# Mutating a minibinder against a bacterial peptidoglycan recognition protein

The target was a bacterial member of the peptidoglycan recognition protein family, possibly a single domain of it.

Target sequence: MSKVNYTYRKDHIPRTTANNRRPGLPLAATTITIHNTANPSSTAANERAWLTNPTNSRQASYHIVVGSKEAVEVLPLNEVAWHAGDGSGPTSGNRTSIGIEICDRDKTLGEYAQTLSNAVDLVARLLHEGGGGVGRRRRHDDWSGKKCA

Starting minibinder: MLRIVLHDREPDKPPEGPPTAEEERARRILEAALERARRYTDNPEIFDFVRQLYDNAKRQIRLFAR

Predicted complex (target, then binder):
Amino acid sequence: MSKVNYTYRKDHIPRTTANNRRPGLPLAATTITIHNTANPSSTAANERAWLTNPTNSRQASYHIVVGSKEAVEVLPLNEVAWHAGDGSGPTSGNRTSIGIEICDRDKTLGEYAQTLSNAVDLVARLLHEGGGGVGRRRRHDDWSGKKCA
Amino acid sequence: MLRIVLHDREPDKPPEGPPTAEEERARRILEAALERARRYTDNPEIFDFVRQLYDNAKRQIRLFAR
Repeated sequence: MSKVNYTYRKDHIPRTTANNRRPGLPLAATTITIHNTANPSSTAANERAWLTNPTNSRQASYHIVVGSKEAVEVLPLNEVAWHAGDGSGPTSGNRTSIGIEICDRDKTLGEYAQTLSNAVDLVARLLHEGGGGVGRRRRHDDWSGKKCA
Repeated sequence: MLRIVLHDREPDKPPEGPPTAEEERARRILEAALERARRYTDNPEIFDFVRQLYDNAKRQIRLFAR
């Protein structure tokens, strides 16, 4: 069982992306929502490319997509993404949470397990370390029962 | 503080039968990830959130394998 590190890269879609997929609204997230892509053969790179494909007519987006080799941050974590399917109200999942998409698989269960392993690691890092230093220093409570759920 | 809200499909019934060898290998990959995550999560509440994601991932592996 090889210890294969995934890479985390930022590849934000343009503000001008069609169908309002990057609305530019501020997000101060209090939760993380985990989704499956339900696309059996998509990689993280494929999912990122779909967000800017001219034939994509959906107003749906997310912050990070995780695959077996990499995680791609497709929107800044301080901007709203349309991932929760519950509109734009101030208490909606879209307005309160970071949306992470986990690639479904099409090759092997081992590759899917690696994808899920990468997601566990990424979420643990986001909850604890503030995500590689960009603006996360005050997002966690380092003890204890005072977490504001 | 971020909170994990898991999305999961609910199957009509749980997968049946003992785990296959492939499922066991996949589960061990996830267990290694959970053990690595412990270094980020010596806070029990944070670790409990990460463990919920791990538990969901185990269910998804069983659904995938069936």

All structures and binding changes described here were computed, not measured in the lab.

## The binder's helices against the target's helix

Trial 1 scored the p.Glu22Ser + p.Ile61Ala variant against the starting design, which served as the template; the predicted verdict was inconsequential. Ser22, in the binder's first helix, kept glutamate's contact with target Leu109. In the second helix, the smaller Ala61 still reached Leu109 but lost target Ala113. The binder also shifted, trading contacts elsewhere, and the template was kept.

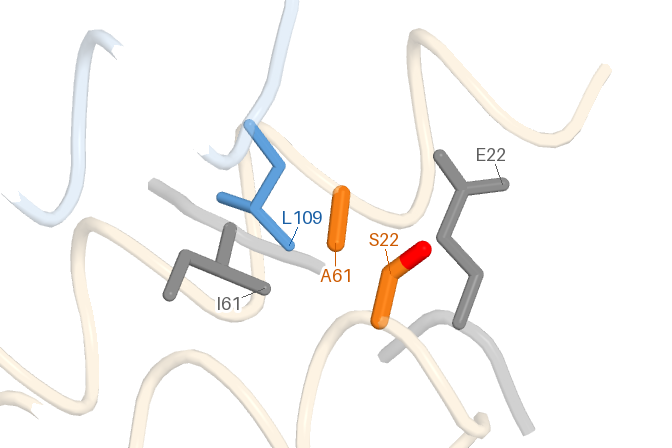
Close-up of p.Glu22Ser + p.Ile61Ala by target Leu109, the old binder laid onto the new pose, with old side chains gray, new ones orange and target residues blue. Here and below, any dashes link polar atoms that lie close in one sampled model; only those that persist from model to model count as bonds in the text.

In trial 2, p.Ala37Gly + p.Phe64Tyr weakened predicted binding. Binder Phe64, late in the second helix, had rested against target Arg105, Thr108, Leu109 and Tyr112, whereas tyrosine kept only Tyr112. Position 37 grazed target Ala124 before and after. The added hydroxyl may have fitted poorly, or glycine may have loosened the first helix; the pair could not separate these explanations.

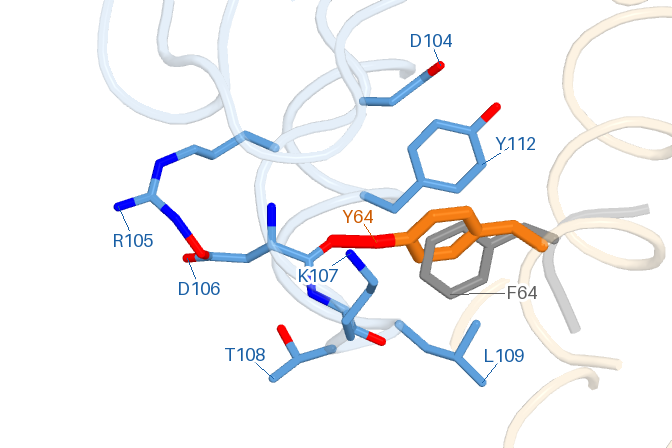
Close-up of p.Phe64Tyr with target Arg105, Thr108, Leu109 and Tyr112.

Predicted affinity following p.Tyr54Leu, in trial 3, turned out essentially unchanged. The tyrosine, in the binder's second helix, had only brushed target Val120, and leucine made no lasting contact. Although the binder resettled, a ring so marginal to the interface seemed dispensable.

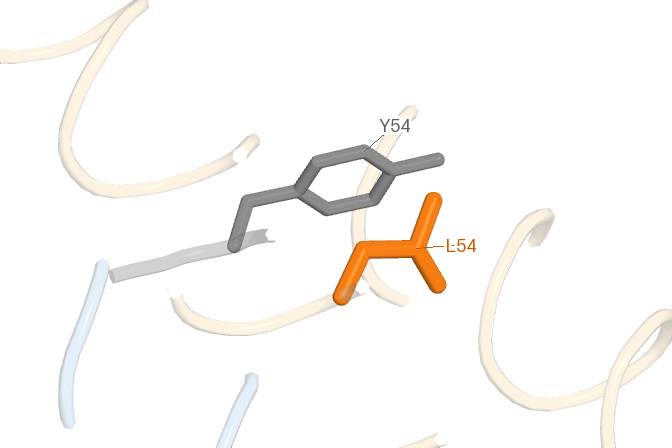
Close-up of p.Tyr54Leu, the old binder laid onto the new pose, with no target residue near enough to draw.

Trial 4 scored p.Glu22Tyr, and the computed effect was negligible. Like glutamate, tyrosine lay against target Leu109, so the aromatic ring found no additional partner. The binder moved, with its Val5 and His7 gaining contacts on the target's strand while its Val50 and Leu53 lost some on the target's helix.

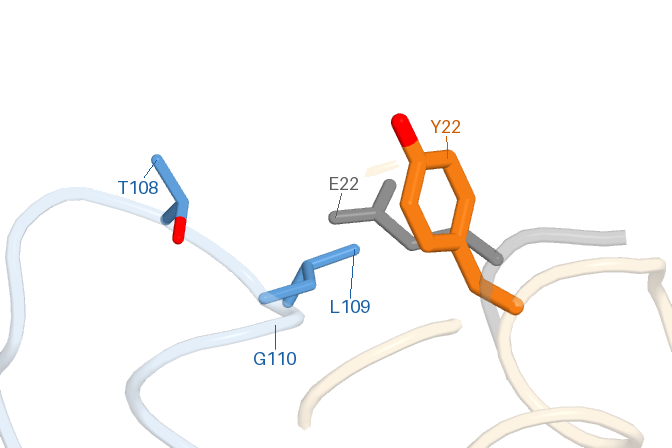
Close-up of p.Glu22Tyr with target Thr108, Leu109 and Gly110.

In trial 5, p.Ile29His + p.Ala33Leu had no appreciable effect on predicted binding. Both sites lay in the binder's first helix. His29 kept isoleucine's contact with target Ala113 and added hydrogen bonds to that residue's backbone and to Ser117. Leu33 reached beyond alanine's partners, target Ser117 and Val120, to Leu116 and Trp143. However, the binder shifted and its Tyr40 left target Ala124 and Arg125, which may have offset the local gains.

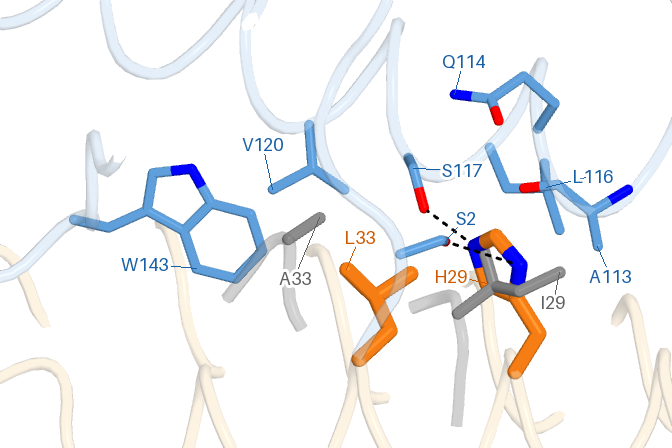
Close-up of p.Ile29His + p.Ala33Leu with target Ala113, Leu116, Ser117, Val120 and Trp143.

Modelled affinity following p.Glu22Thr + p.Val50Ala, in trial 6, came out lower. Thr22 still touched target Leu109. In the binder's second helix, Val50 had met target Ala124, but alanine met Val120 instead as the binder repositioned. Since serine and tyrosine had been tolerated at 22, lost hydrophobic bulk at 50 was the likelier cause, though it was not tested alone.

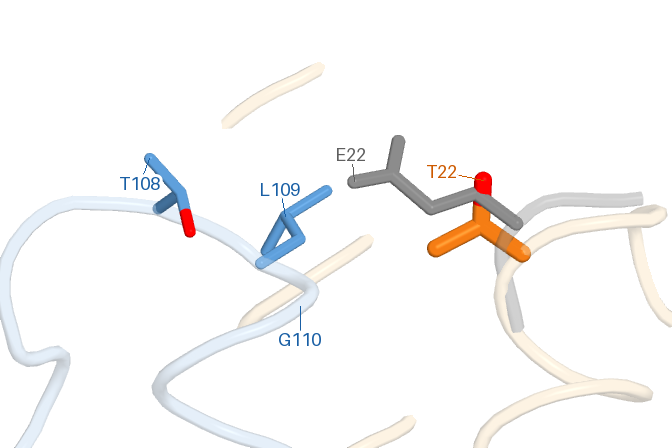
Close-up of p.Glu22Thr with target Thr108, Leu109 and Gly110.

Trial 7 scored p.Ala33Phe + p.Ile61His; the predicted verdict was neutral. Phe33 added target Leu116 to alanine's contacts, while His61 exchanged target Leu109 and Ala113 for Arg105 and Tyr112. The binder shifted, and its Tyr40 lost both a contact with target Arg125 and a backbone hydrogen bond to His128. As in trial 5, a variant with more bulk at 33 rearranged the interface without a net gain.

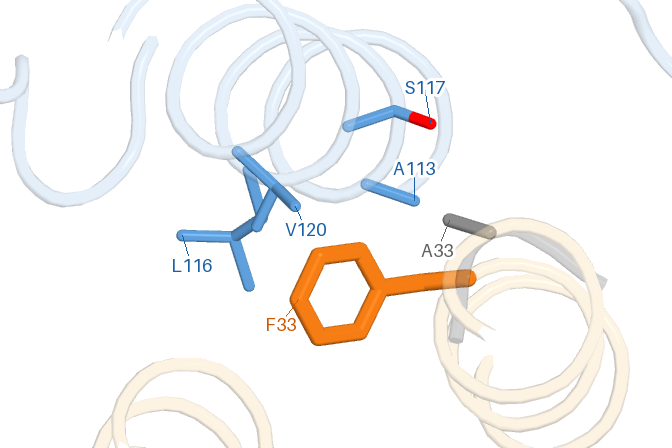
Close-up of p.Ala33Phe with target Ala113, Leu116, Ser117 and Val120, the old binder laid onto the new pose.

## The first helix and the strand pairing

In trial 8, p.Glu31Asp improved predicted binding, and this variant became the template. Position 31 lay in the binder's first helix, where neither acid made a persistent contact with the target. The mutation kept the negative charge and shortened the side chain by one methylene group. The contacts did not explain the gain.

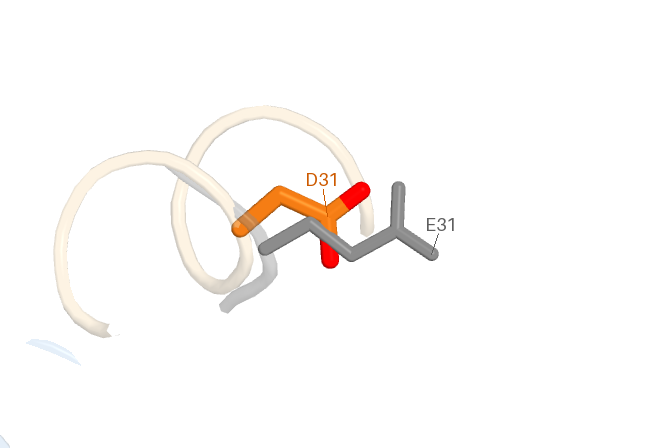
Close-up of p.Glu31Asp, with no target residue near enough to draw.

Computed affinity following p.Val5Ile, in trial 9, was about the same, and the template stayed. Val5, in the binder's strand, had hydrogen-bonded backbone to backbone with target Ile34 and touched Thr33 and His35. Isoleucine added a backbone bond to Ile32 but lost His35. Both side chains are beta-branched and suit a strand, which may explain the even exchange.

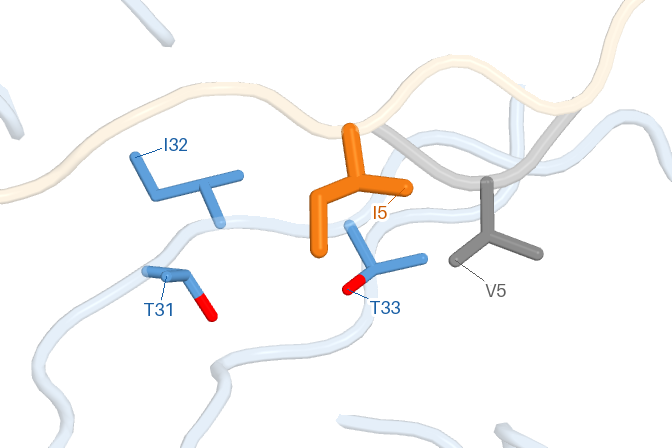
Close-up of p.Val5Ile with target Thr31, Ile32 and Thr33, the old binder laid onto the new pose.

Trial 10 scored p.Tyr40Leu; the predicted verdict was beneficial, and the mutation joined Asp31 in the template. Tyr40, at the end of the binder's first helix, had lain against target Ala124, Arg125 and His128, with a backbone hydrogen bond to His128. Leucine kept those neighbors without the bond. A compact nonpolar side chain perhaps fitted better against the alanine and the nonpolar part of the arginine.

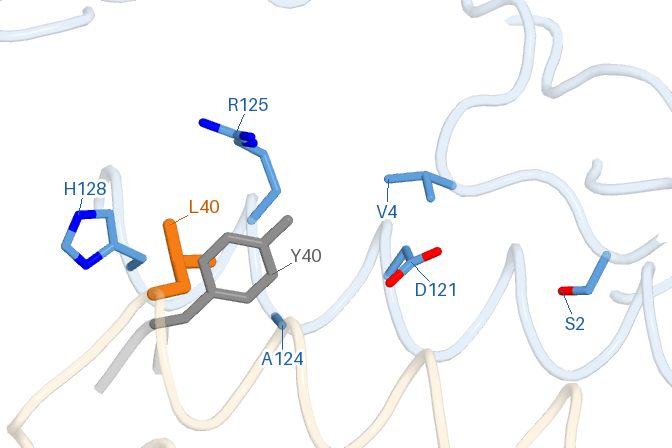
Close-up of p.Tyr40Leu with target Ala124, Arg125 and His128.

In trial 11, p.Val5Ile + p.Gln60Leu left predicted binding much as it was. In the binder's second helix, Leu60 kept glutamine's contact with target Tyr112 and added Leu116, a reasonable hydrophobic match. But the binder moved, and Ile5 lay by target Cys148, without valine's contact with Thr33 or backbone pairing with Ile34. Neither mutation was retained.

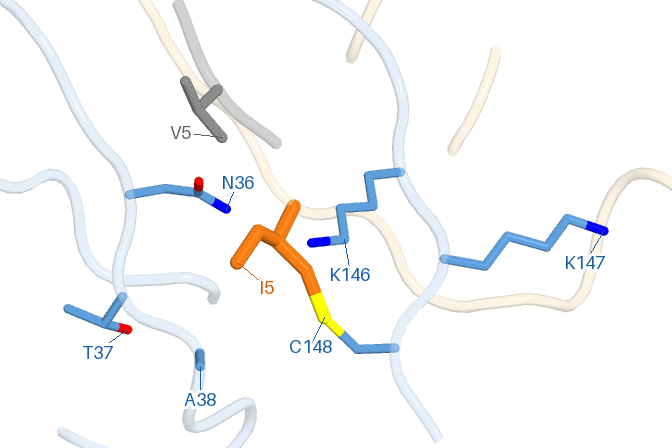
Close-up of p.Val5Ile with target Asn36, Thr37 and Cys148, the old binder laid onto the new pose.

Predicted affinity following p.Val5Ile alone, in trial 12, again turned out unchanged, this time on the Leu40 template. Isoleucine reproduced valine's contact with target Thr33 and its backbone bond to Ile34. The displacement seen in trial 11 was therefore not an inevitable result of this mutation.

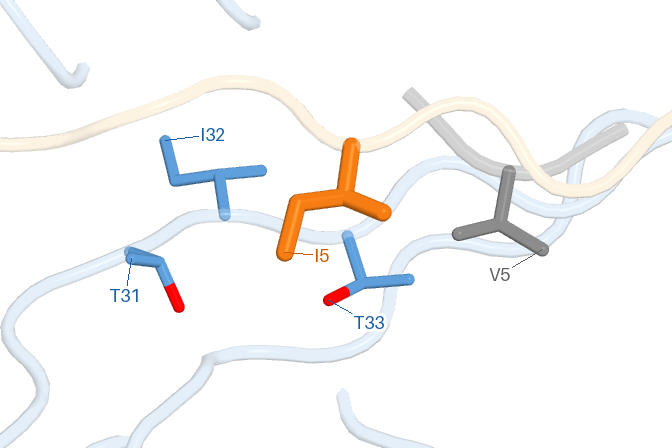
Close-up of p.Val5Ile with target Thr31, Ile32 and Thr33, the old binder laid onto the new pose.

## Both ends of the target's helix and the adjoining strand

Trial 13 scored p.Ala26Ser, which was predicted to be inconsequential. In the binder's first helix, serine touched target Leu109 as alanine had, although binder Ile61 lost its own contact there. The hydroxyl found no hydrogen-bond partner on the target, and the template was kept.

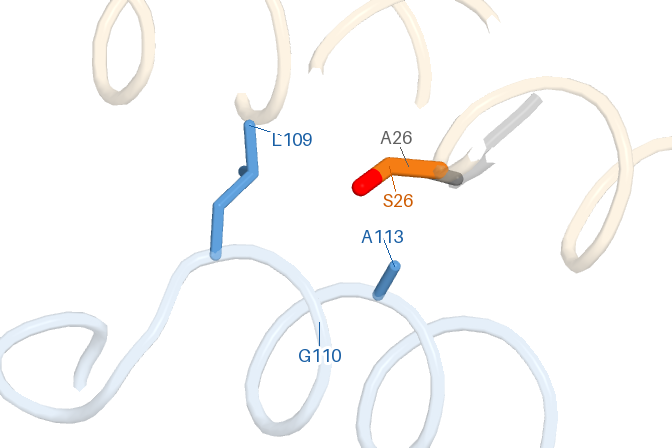
Close-up of p.Ala26Ser with target Leu109, Gly110 and Ala113.

In trial 14, p.Leu40Ala + p.Ile61Val greatly weakened predicted binding. Ala40 gave up leucine's packing against target Ala124, Arg125 and His128, and merely skimmed Met1 and His128. Val61 kept target Leu109 but lost isoleucine's reach to Leu116. Removing hydrophobic bulk at both ends of the helical interface may have been too much at once. Neither mutation could take the blame alone, and alanine at 61 had been tolerated in trial 1.

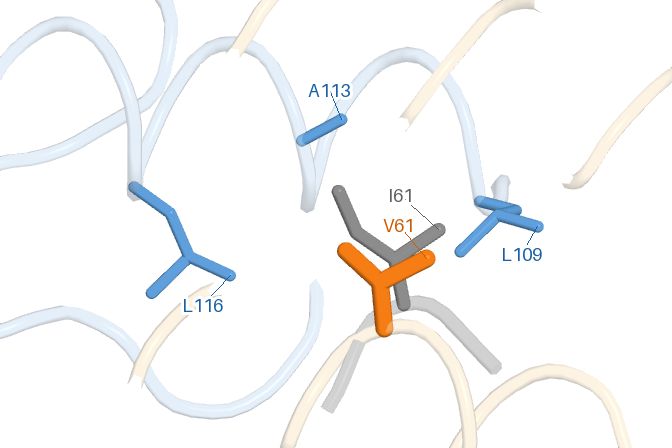
Close-up of p.Ile61Val with target Leu109, Ala113 and Leu116.

Modelled affinity following p.Val5Ile + p.Phe49Gln, in trial 15, turned out higher, and both mutations entered the template. Ile5 preserved valine's contacts and added packing against target Thr31 and a backbone bond to Ile32. In the binder's second helix, Gln49 only grazed target Leu127, as phenylalanine had. Because p.Val5Ile alone had been neutral twice, the gain probably needed Gln49, by itself or in combination. Replacing an underused hydrophobic ring with a polar group may have helped, but the contacts at 49 offered no explanation.

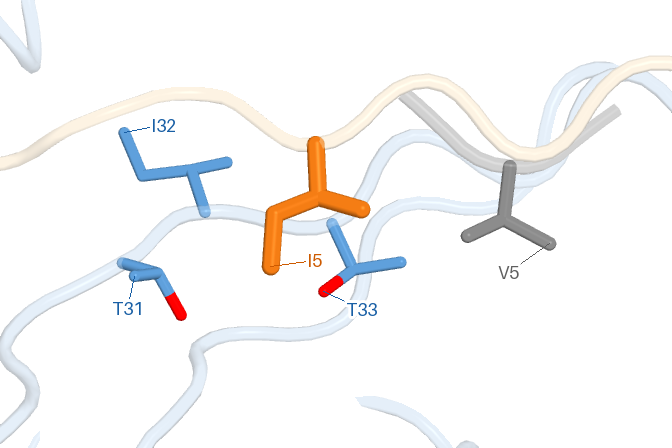
Close-up of p.Val5Ile with target Thr31, Ile32 and Thr33, the old binder laid onto the new pose.

Trial 16 scored p.Ala26Ser + p.Leu40Ala; the computed verdict was neutral. Ser26 loosened alanine's contact with target Leu109, lightly touching it, Gly110 and Ala113. Ala40 kept only a faint contact with target His128. This template thus tolerated losing the leucine, so the large drop in trial 14 probably depended on the accompanying mutation or the earlier template.

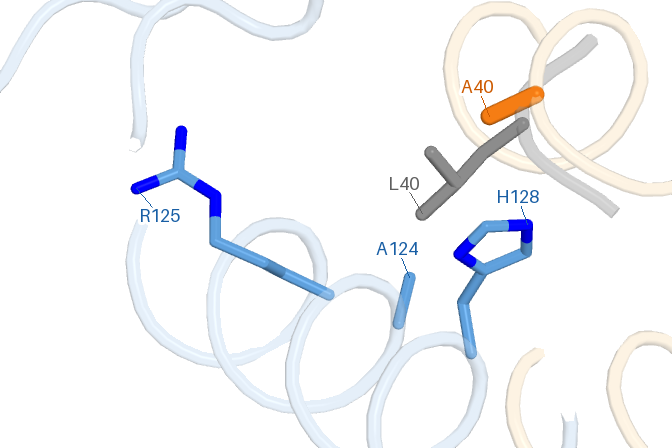
Close-up of p.Leu40Ala with target Ala124, Arg125 and His128.

In trial 17, p.Leu40Ala + p.Phe64Ala had little effect on predicted binding. Ala40 made no sustained target contact, and Ala64 kept target Tyr112 while losing Lys107, Thr108 and Leu109. New contacts, from binder Arg36 to target Ser2 and from binder Ile46 to target His128, may have compensated. The result also cautioned against blaming trial 2 simply on lost contacts at 64. The template was unchanged.

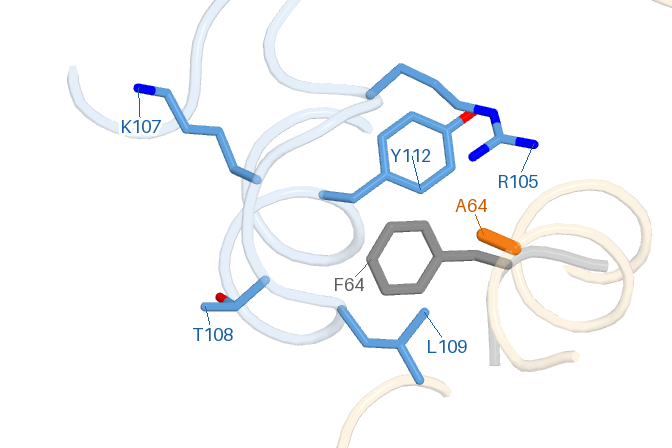
Close-up of p.Phe64Ala with target Lys107, Thr108, Leu109 and Tyr112.

Predicted affinity following p.Ile4Val + p.Glu22Arg, in trial 18, was lower. Ile4, in the binder's strand, had bridged target Ile34 and Leu127, whereas the shorter valine reached only Leu127. Arg22 kept the contact with target Leu109 while reversing the charge. Poorer filling between the target's strand and helix was a plausible cause, though the charge reversal could not be excluded.

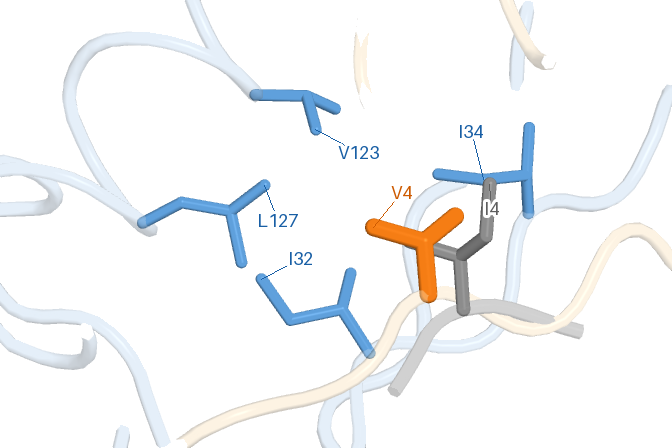
Close-up of p.Ile4Val with target Ile32, Ile34, Val123 and Leu127.

Trial 19 scored p.Ala26Ser alone on the current template; the predicted verdict was inconsequential. Alanine's packing against target Leu109 gave way to glancing contacts with Leu109, Gly110 and Ala113. Either small residue seemed acceptable there, and alanine stayed.

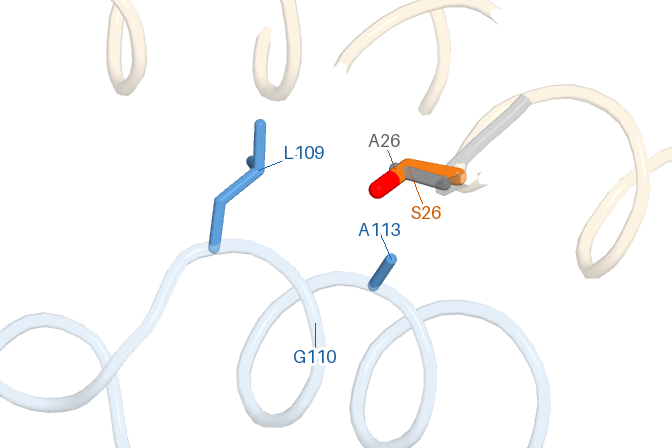
Close-up of p.Ala26Ser with target Leu109, Gly110 and Ala113.

## The interface as a whole

The best design was the trial 15 template, carrying p.Val5Ile + p.Glu31Asp + p.Tyr40Leu + p.Phe49Gln. It was predicted to bind far better than the starting design, with a confidently modelled interface.

Final minibinder: MLRIILHDREPDKPPEGPPTAEEERARRILDAALERARRLTDNPEIFDQVRQLYDNAKRQIRLFAR

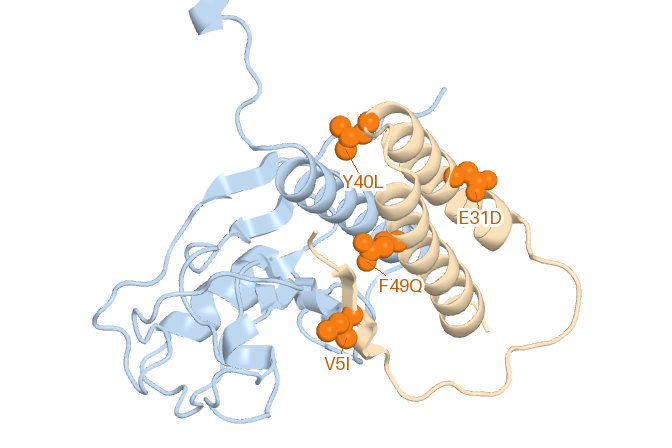
The whole final complex, with the target pale blue, the binder pale orange and the side chains that differ from the start as orange spheres.

The predictions favored a binder that paired with the target's strand while covering the neighboring helix. Binder Arg3, Ile5, His7 and Arg9 made backbone hydrogen bonds along target Thr30 to Asn36. Position 5 accepted either beta-branched residue tried, and isoleucine at 4 bridged target Ile34 and Leu127.

Along the helix, the favored side chains were mostly nonpolar. Binder Ile29, Leu30, Ala33, Ile46, Val50, Leu53, Ala57 and Ile61 covered target Leu109 to Leu127, while binder Arg36 formed a salt bridge with target Asp121. At one end, leucine was preferred to tyrosine at 40, against target Ala124, Arg125 and His128. At the other, binder Phe64 met target Leu109 and Tyr112, although the best template tolerated alanine at both 40 and 64. Small residues sufficed at 26 and 33, and the predictions favored keeping Asp31 and Gln49 despite their having little or no target contact.

Variants with extra bulk at 22 or 33 brought no predicted gain. The changes to avoid were seen only in pairs: shortening 40 and 61 together, shrinking 50 alongside threonine at 22, shortening 4 alongside arginine at 22, and combining glycine at 37 with tyrosine at 64.